# An antibody Fv against Klebsiella oxytoca NPr

The Fv covers a surface of the phosphocarrier protein NPr made of its N-terminal segment, a neighbouring strand and loop, and a helix with both hydrophobic and acidic side chains. All structures and binding changes here are computed predictions, not laboratory measurements.

Target sequence: MTVKQTVEISNKLGMHARPAMKLFELMQNYDAEVLLRNDEGTVAEANSVIALLMLDSAKGRQIEIEANGPQEVEALAAVIALFNAGFDED

Starting Fv: VH: EVQLVESGGGLVQPGGSLRLSCAASGFTFSDHHMNWVRQAPGKGLEWVGEIRSKENKYTTHYAESVKGRFTISRDDSKNSLYLQMNSLKTEDTAVYYCARRHYDESGYIFHGLTFDPWGQGTTVTVSS VL: DIVMTQTPLSLSVTPGQPASISCKSSQSLLLPIGINFLNWVLQKPGQSPQRLIYEASNRDSGVPDRFSGSGSGTDFTLKISRVEAEDVGVYYCMQVLRLYTFGQGTKLEIK

Backbone model:
């Protein structure tokens, strides 16, 4: 079973360049692959800023996050925390 | 009922090889990561390694003490987990358990991360 | 690697008396989501291991109320408020944050 969690985008501007870069930078700290899926079925690797921007997800939209690797628990928790903090915006 | 049953244990000489099996029932085996844990006589539990589910591409991880000598594999069509043990040493003498990595879906996806269930164990003795 | 250290390694208790087992991890097991990735496992004589407590303080189904887990970060405690004869066995703490590591085990005996 893949570790997963759904989060809600809480920052006013949604998934734009700054949140995407923060996710990319965060993922450099973990030995795990992280995928994000929006409610339209678009999938993005957290290691790809371009893919993250293609999610085009606004405040209030749902994102499913899944992680796989030796640090999957830590990586998933860190991404959840970043979403819940609204990417330190607002 | 969710069950795990190990088999294949026995007596083997140092430097020898042995293959253990674990038969799974009562759950969708292909959805779960599976683990081997051992216990030397009179000693504590030691994690041996894990093989990931099909969705996670069957990747494997091992304790340092067994890297290069032990190989974990699985056959999802047979609901079976395997441990191939090569270049056996006397310190590999132990009861070997298989265990399912379990994930409780009780509203927070990290809740209940554990091994459940465990098998009954199979005994490996490495002796001259 | 996360190292798990248990104290004591052996404990002899009069029936009806309390018991306490300490577990320390070399790294914090608490993540920002507020969860500690620490389990307690019991192996009764002649049996395979069974889980008791997950996430430091949550009792597994069927575990009596006399068992309680506490602690956070790097320091954890398992307590048995009134030890019974059926509680004999070896108690392990187990980190599940980054793969898996067991403590050395604490053997509980009745004196």
């Amino acid at each position: 079973m893949t570790v997963k969690q759904t989060v809600e985008i809480s920052n006013k501007l949604g998934m734009h360049a700054r949140p995407a870069m923060k996710l990319f930078e965060l993922m450099q700290n973990y030995d795990a692959e992280v995928l994000l899926r929006n409610d339209e079925g678009t999938v993005a690797e957290a290691n790809s800023v371009i893919a993250l921007l293609m999610l085009d997800s606004a405040k209030g939209r749902q994102i499913e996050i899944e992680a796989n690797g030796p640090q999957e628990v830590e990586a998933l928790a860190a991404v959840i925390a970043l979403f819940n903090a609204g990417f330190d915006e607002d | 009922e969710v069950q795990l049953v190990e088999s294949g244990g026995g007596l083997v000489q140092p430097g020898g090889s042995l293959r253990l099996s674990c038969a799974a029932s009562g759950f969708t085996f292909s959805d779960h990561h599976m683990n081997w844990v051992r216990q030397a006589p009179g000693k504590g539990l030691e994690w041996v390694g894990e093989i990931r589910s099909k969705e996670n591409k069957y990747t494997t991880h091992y304790a340092e003490s067994v890297k290069g000598r032990f190989t974990i594999s699985r056959d999802d069509s047979k609901n079976s987990l395997y441990l191939q043990m090569n270049s056996l040493k006397t310190e590999d003498t132990a009861v070997y358990y298989c265990a399912r990595r379990h994930y409780d879906e009780s509203g927070y996806i990290f809740h209940g991360l554990t091994f459940d269930p465990w098998g009954q164990g199979t005994t490996v003795t490495v002796s001259s | 690697d996360i190292v798990m250290t248990q104290t004591p390694l052996s404990l002899s208790v009069t029936p009806g008396q309390p018991a306490s087992i300490s577990c320390k991890s070399s790294q914090s097991l608490l993540l920002p989501i507020g969860i500690n990735f620490l389990n307690w496992v019991l192996q009764k004589p002649g049996q395979s291991p069974q889980r008791l407590i997950y996430e430091a303080s949550n009792r597994d189904s069927g575990v009596p109320d006399r068992f309680s887990g506490s602690g956070s970060g790097t320091d954890f405690t398992l307590k048995i408020s009134r030890v019974e004869a059926e509680d004999v066995g070896v108690y392990y703490c187990m980190q599940v944050l980054r793969l898996y590591t067991f403590g050395q085990g604490t053997k509980l005996e009745i004196k």

Numbering runs sequentially along each chain. Binder residues carry VH or VL, and all others belong to the target. Each mutant is built on and compared with the reference, the best design so far.

## The N68 strand and the acidic helix

The first mutant combines VH N56H, VH L113F and VL R98D. VH N56 hydrogen-bonds to T2 and N68, VH L113 grazes V73, and VL R98 touches Q71 and forms a salt bridge with E74. The mutant comes out far behind in the prediction, with no reliable placement on NPr. An aspartate facing E74 could be repelled, but no swap is isolated.

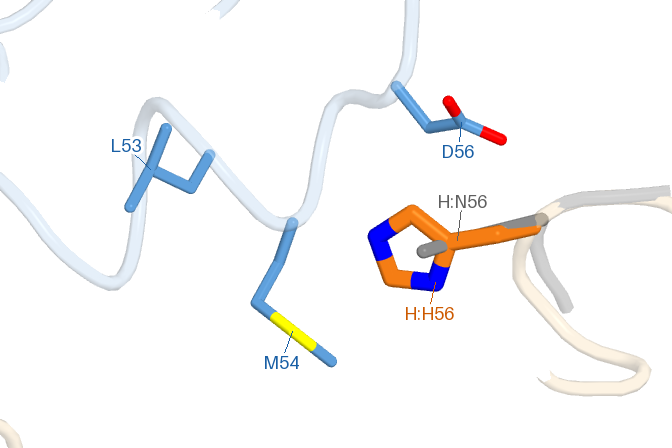
VH N56H near L53, M54 and D56, with the old binder overlaid on the new pose (old side chain gray, new orange, target blue). Throughout, dashed lines are the polar contacts of just the one model drawn; the text goes by what most predictions agree on, which may be fewer bonds.

VL L97P replaces a CDR-L3 leucine resting on V73 and E74. The prediction stays level. Proline keeps only E74, and new packing by CDR-L1 on A78 and A81 may compensate.

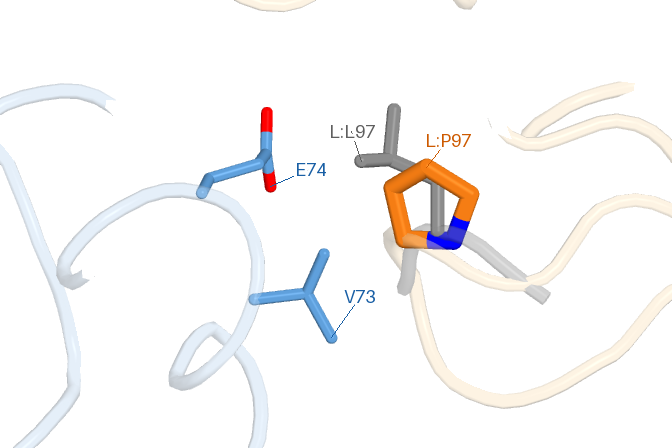
VL L97P beside V73 and E74.

## The N-terminus and nearby surfaces

VH H32F changes a CDR-H1 histidine that just brushes M1. It probably comes out behind. Phenylalanine lies against M1, but contacts with G69, P70 and L76 disappear elsewhere, perhaps outweighing that gain.

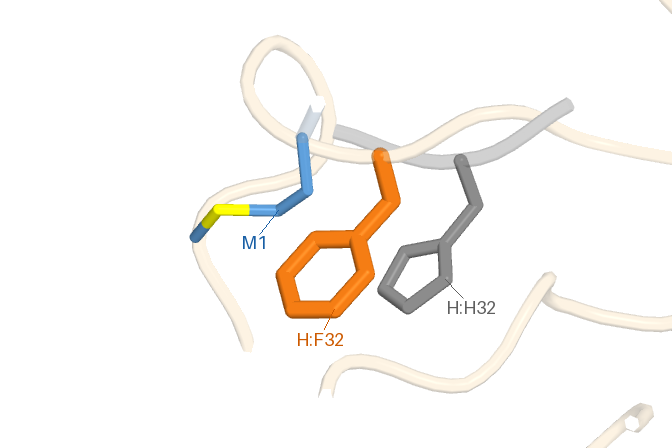
VH H32F next to M1.

VH E55R reverses the charge of a CDR-H2 glutamate that hydrogen-bonds to T2 and sits near the acidic E66. Predicted binding is about unchanged. Arginine forms salt bridges with E64 and E66, but approaches R37 and gives up the T2 bond, so the effects may cancel.

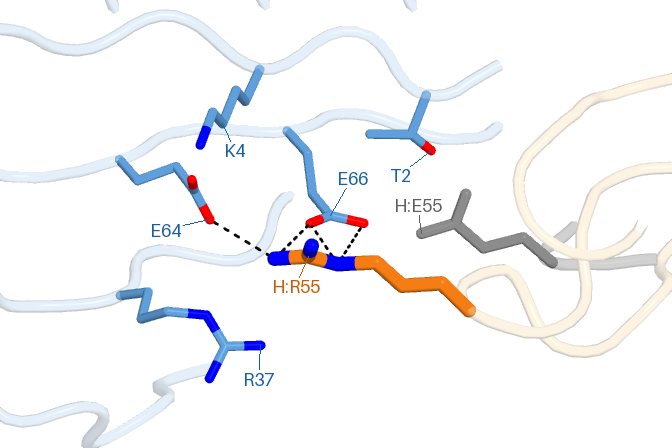
VH E55R among T2, K4, R37, E64 and E66.

In CDR-H1, VH D31K alters a residue whose backbone hydrogen-bonds to that of M1. This mutant likely trails the reference in the prediction. The backbone bond survives, so any cost may lie in CDR-H2, which loses hydrogen bonds to N68 and G69.

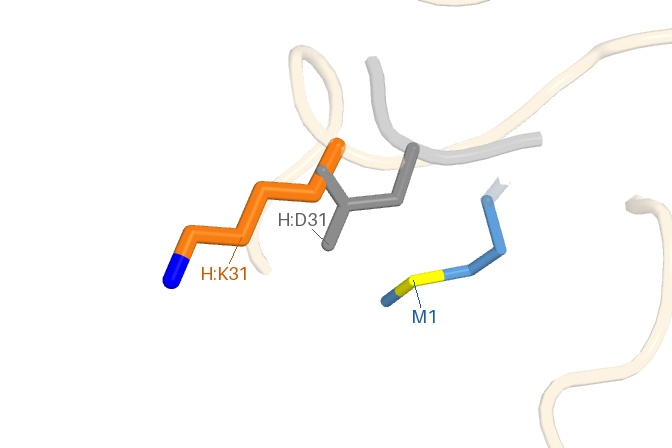
VH D31K alongside M1.

The next mutant joins VH H32Y, VL I33V and VL L97P. The old residues respectively graze M1, touch A77 and I80, and touch V73 and E74. The prediction is roughly a tie. Tyrosine settles on M1, valine adds A81 and proline drops V73, apparently an even trade.

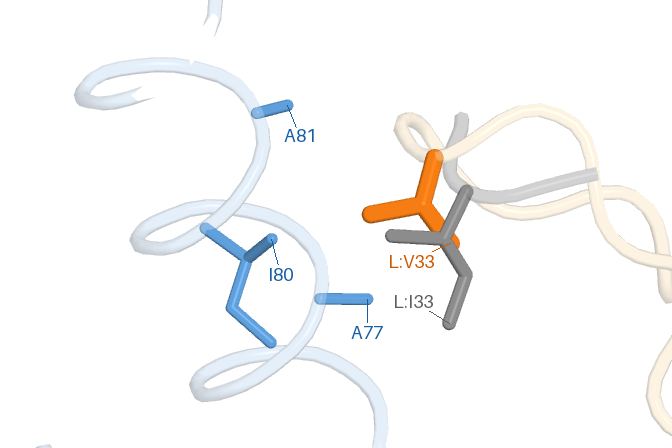
VL I33V facing A77, I80 and A81.

## Between the first strand and the helix

VH I109Y swaps a CDR-H3 isoleucine lying across V3, K4 and L76. It comes out ahead in the prediction and becomes the reference. Tyrosine keeps V3 and L76 and hydrogen-bonds to E72. A longer side chain with a polar tip may suit this border between hydrophobic and polar surface, although contacts around N68 also rearrange.

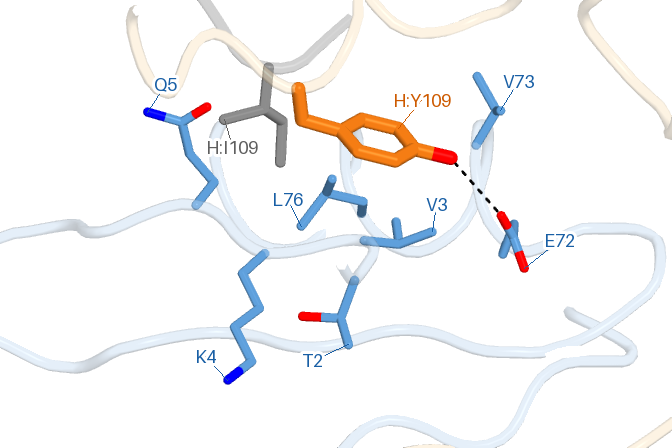
VH I109Y with T2 through Q5, E72, V73 and L76.

Two positions along, VH H111Y replaces a histidine with no lasting target contact. The prediction hardly moves. Tyrosine finds no steady partner either, which probably explains the tie.

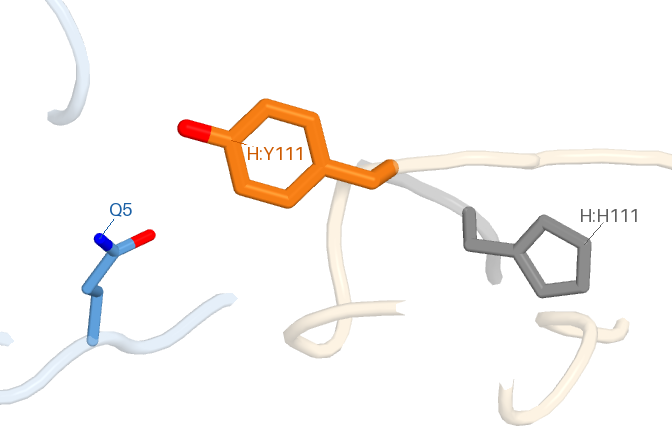
VH H111Y with Q5.

VH H32Y, VH R101K and VL I33V change residues that respectively touch M1, form a salt bridge with E72 and touch A77. Together they fall behind in the prediction. Tyrosine retains M1 and lysine retains the bridge, but valine loses steady contact. Either that gap or lysine's more limited hydrogen bonding could contribute.

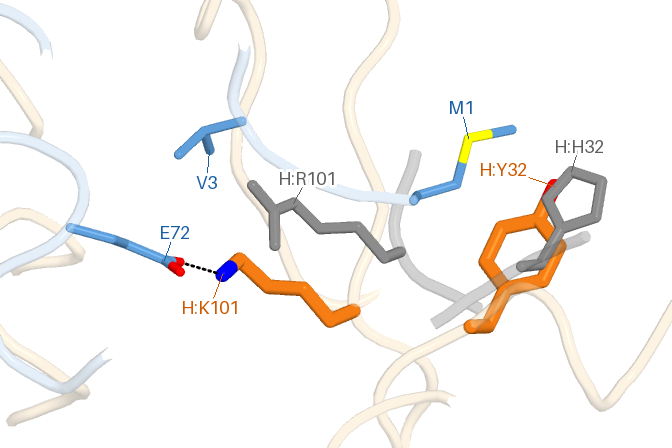
VH R101K and VH H32Y around M1, V3 and E72.

VH F110L shrinks a CDR-H3 phenylalanine spanning V73, L76, A77 and I80. The prediction puts it behind. Leucine reaches only V73 and L76, and VH Y109 loses its E72 bond. With the surrounding loops unchanged in sequence, the reduced hold on the helix may go uncompensated.

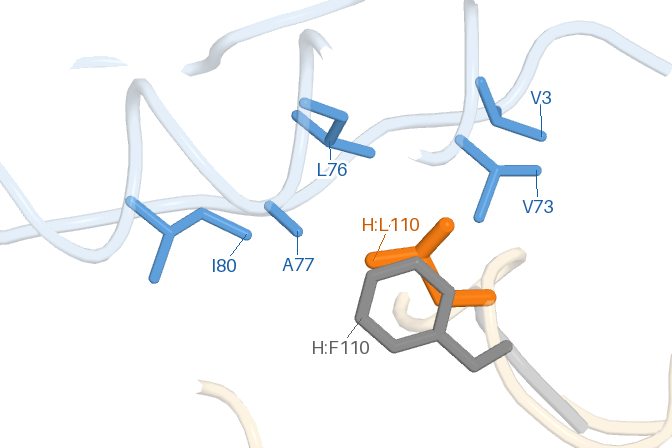
VH F110L with V3, V73, L76, A77 and I80.

## The strand edges and helix face

One mutant carries VH S53L, VH Y109R and VL R98H. Beforehand, the serine skims T2, the tyrosine contacts V3, L76 and E72, and the arginine touches Q71 and pairs with E74. Predicted binding holds about even. Leucine makes little contact, the new arginine lies along K4 and Q5, and histidine rests on P70 and Q71. These contacts may offset the lost salt bridge.

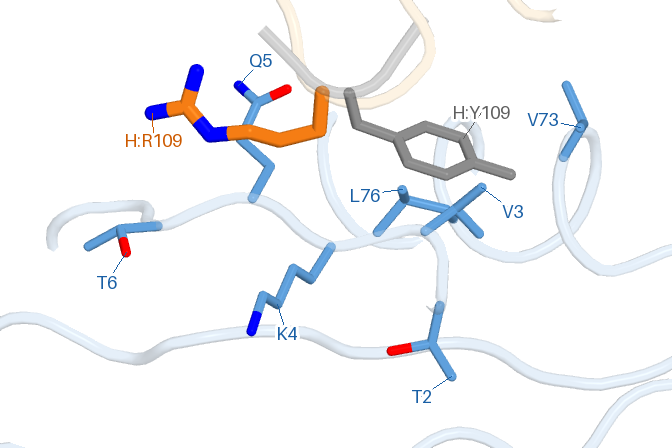
VH Y109R with T2 through T6, V73 and L76.

Another combines VH H32Y, VH E55A and VL L97P. The histidine touches M1 and the leucine E74, while the glutamate now touches T2 and pairs with K4, still near E66. It draws level in the prediction. Tyrosine and proline preserve their contacts, and alanine only grazes T2. Removing both an attraction and a repulsion may balance out.

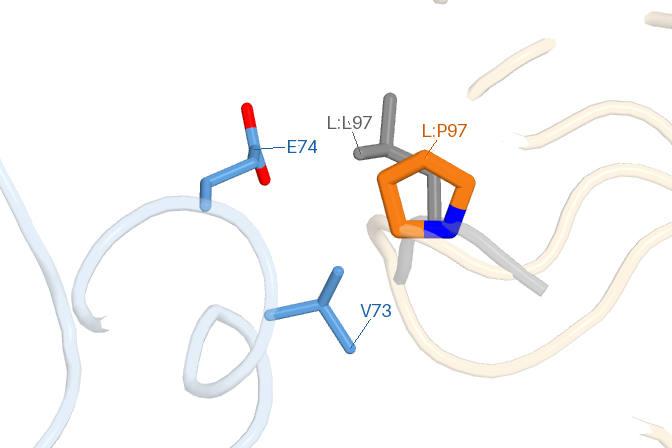
VL L97P near V73 and E74.

VH F110L, VH H111Y and VL L97V come next. The phenylalanine covers the helix from V73 to I80, the histidine has no steady partner, and the leucine touches E74. This combination comes out ahead in the prediction, and all three swaps enter the reference. VH L110 holds V73 and L76, VL V97 keeps E74, and VH Y111 now packs against Q5 and hydrogen-bonds to it.

Alone, VH F110L is behind and VH H111Y is level, so the smaller leucine may let the neighbouring tyrosine reach the strand. VL L97V is never tested alone, however, and its share is unknown.

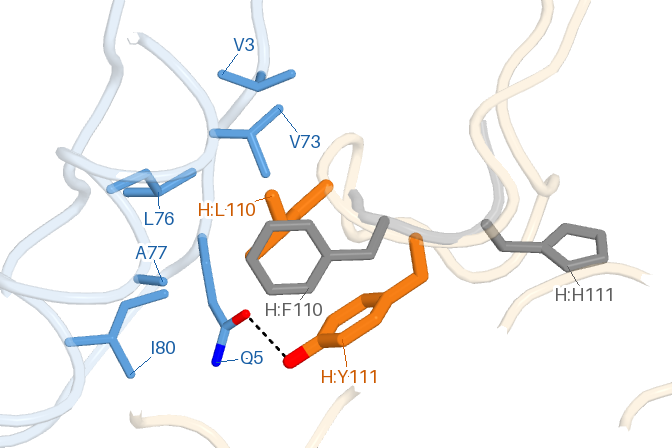
VH F110L and VH H111Y with V3, Q5, V73, L76, A77 and I80.

VH L110I exchanges that leucine on V73 and L76 for its isomer. Neither design leads in the prediction. Isoleucine adds A77 while VH R52 loses its bond to the G69 backbone, suggesting that either aliphatic shape serves here.

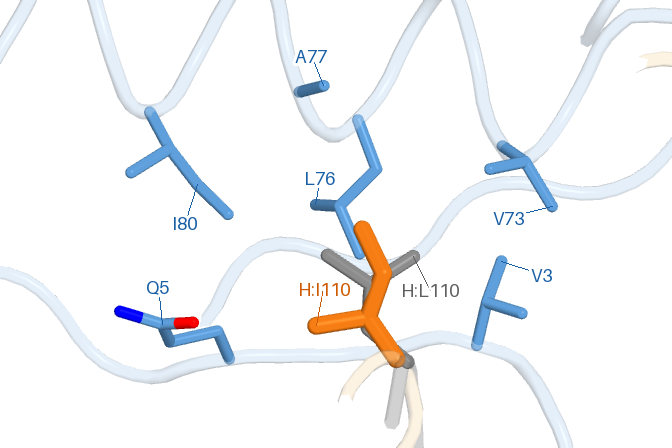
VH L110I with V3, Q5, V73, L76, A77 and I80.

## Around M1, E74 and Q5

VH H33F replaces a CDR-H1 histidine in glancing contact with M1. The predicted result is much the same. Phenylalanine covers M1 and T2, but VH D31 and VH R52 lose hydrogen bonds, possibly cancelling the benefit.

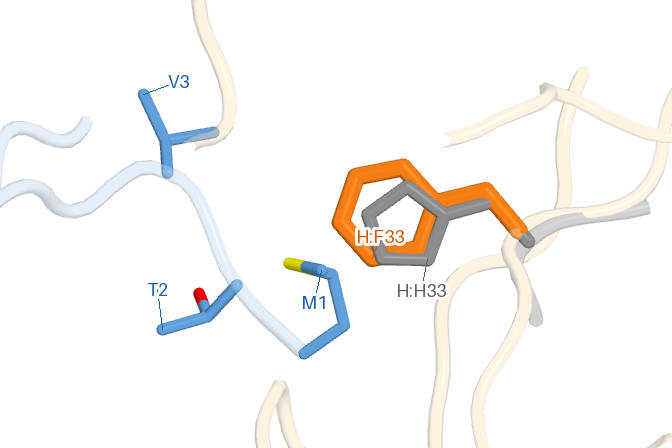
VH H33F with M1, T2 and V3, the old binder overlaid on the new pose.

VL L31D puts aspartate where a CDR-L1 leucine meets V73, E74 and A77. It lands far behind in the prediction, and no dependable pose emerges. The likely cause is the loss of hydrophobic packing together with a negative charge beside E74.

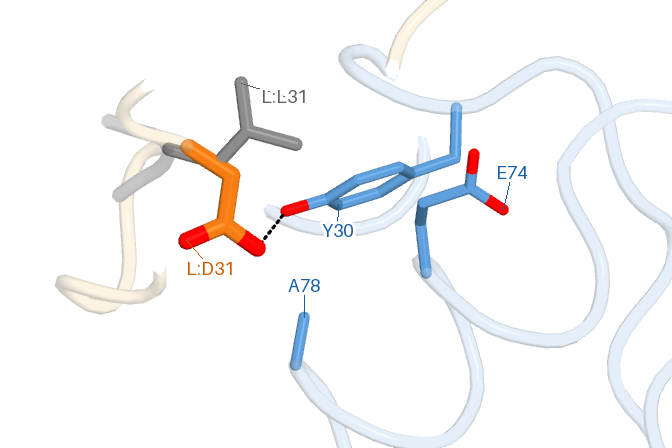
VL L31D with Y30, E74 and A78, the old binder overlaid on the new pose.

VH Y108N changes a CDR-H3 tyrosine resting on Q5. The prediction places it ahead, and it becomes the reference. Asparagine keeps Q5 and adds a hydrogen bond to the T6 backbone. Its short amide probably suits the strand's exposed polar groups better than a bulky ring.

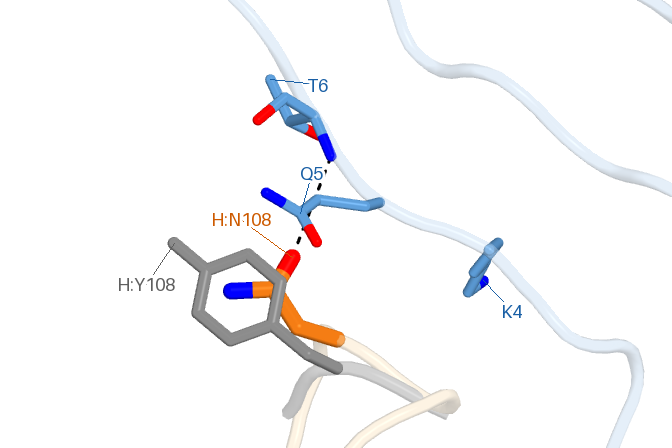
VH Y108N beside K4, Q5 and T6.

## The whole interface

The best design carries VH Y108N, VH I109Y, VH F110L, VH H111Y and VL L97V. It comes out far ahead of the start in the prediction, with a confidently modelled interface.

Final Fv: VH: EVQLVESGGGLVQPGGSLRLSCAASGFTFSDHHMNWVRQAPGKGLEWVGEIRSKENKYTTHYAESVKGRFTISRDDSKNSLYLQMNSLKTEDTAVYYCARRHYDESGNYLYGLTFDPWGQGTTVTVSS VL: DIVMTQTPLSLSVTPGQPASISCKSSQSLLLPIGINFLNWVLQKPGQSPQRLIYEASNRDSGVPDRFSGSGSGTDFTLKISRVEAEDVGVYYCMQVVRLYTFGQGTKLEIK

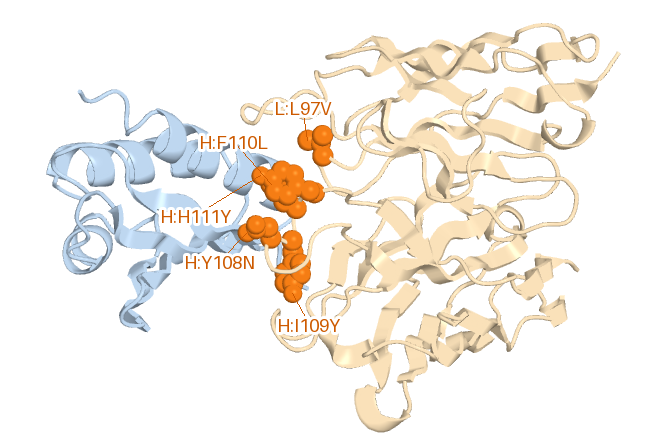
The final complex, with NPr pale blue, the Fv pale orange and side chains that differ from the start as orange spheres.

The predictions favor a CDR-H3 that follows the first strand while keeping hold of the helix. That means a small polar VH N108 at Q5 and T6, a large VH Y109 against M1 and K4, a hydrogen-bonding VH Y111 at Q5, and leucine or isoleucine at VH 110 over L76. These positions appear interdependent: VH Y109 ends up bonded backbone to backbone with K4 and no longer bonds to E72.

Around this loop, the favored design keeps hydrophobic VL L31, VL I33 and VL F37 on the helix. VH R52 and VH R101 supply positive charge at E72, as VL R98 does at E74, and polar VH N56 bonds to T2 and N68. Extra aromatic packing on M1 from CDR-H1 and charge changes at VH 55 bring no predicted gain. Above all, the predictions argue against acidic side chains near E74, a feature of both mutants that fall far behind.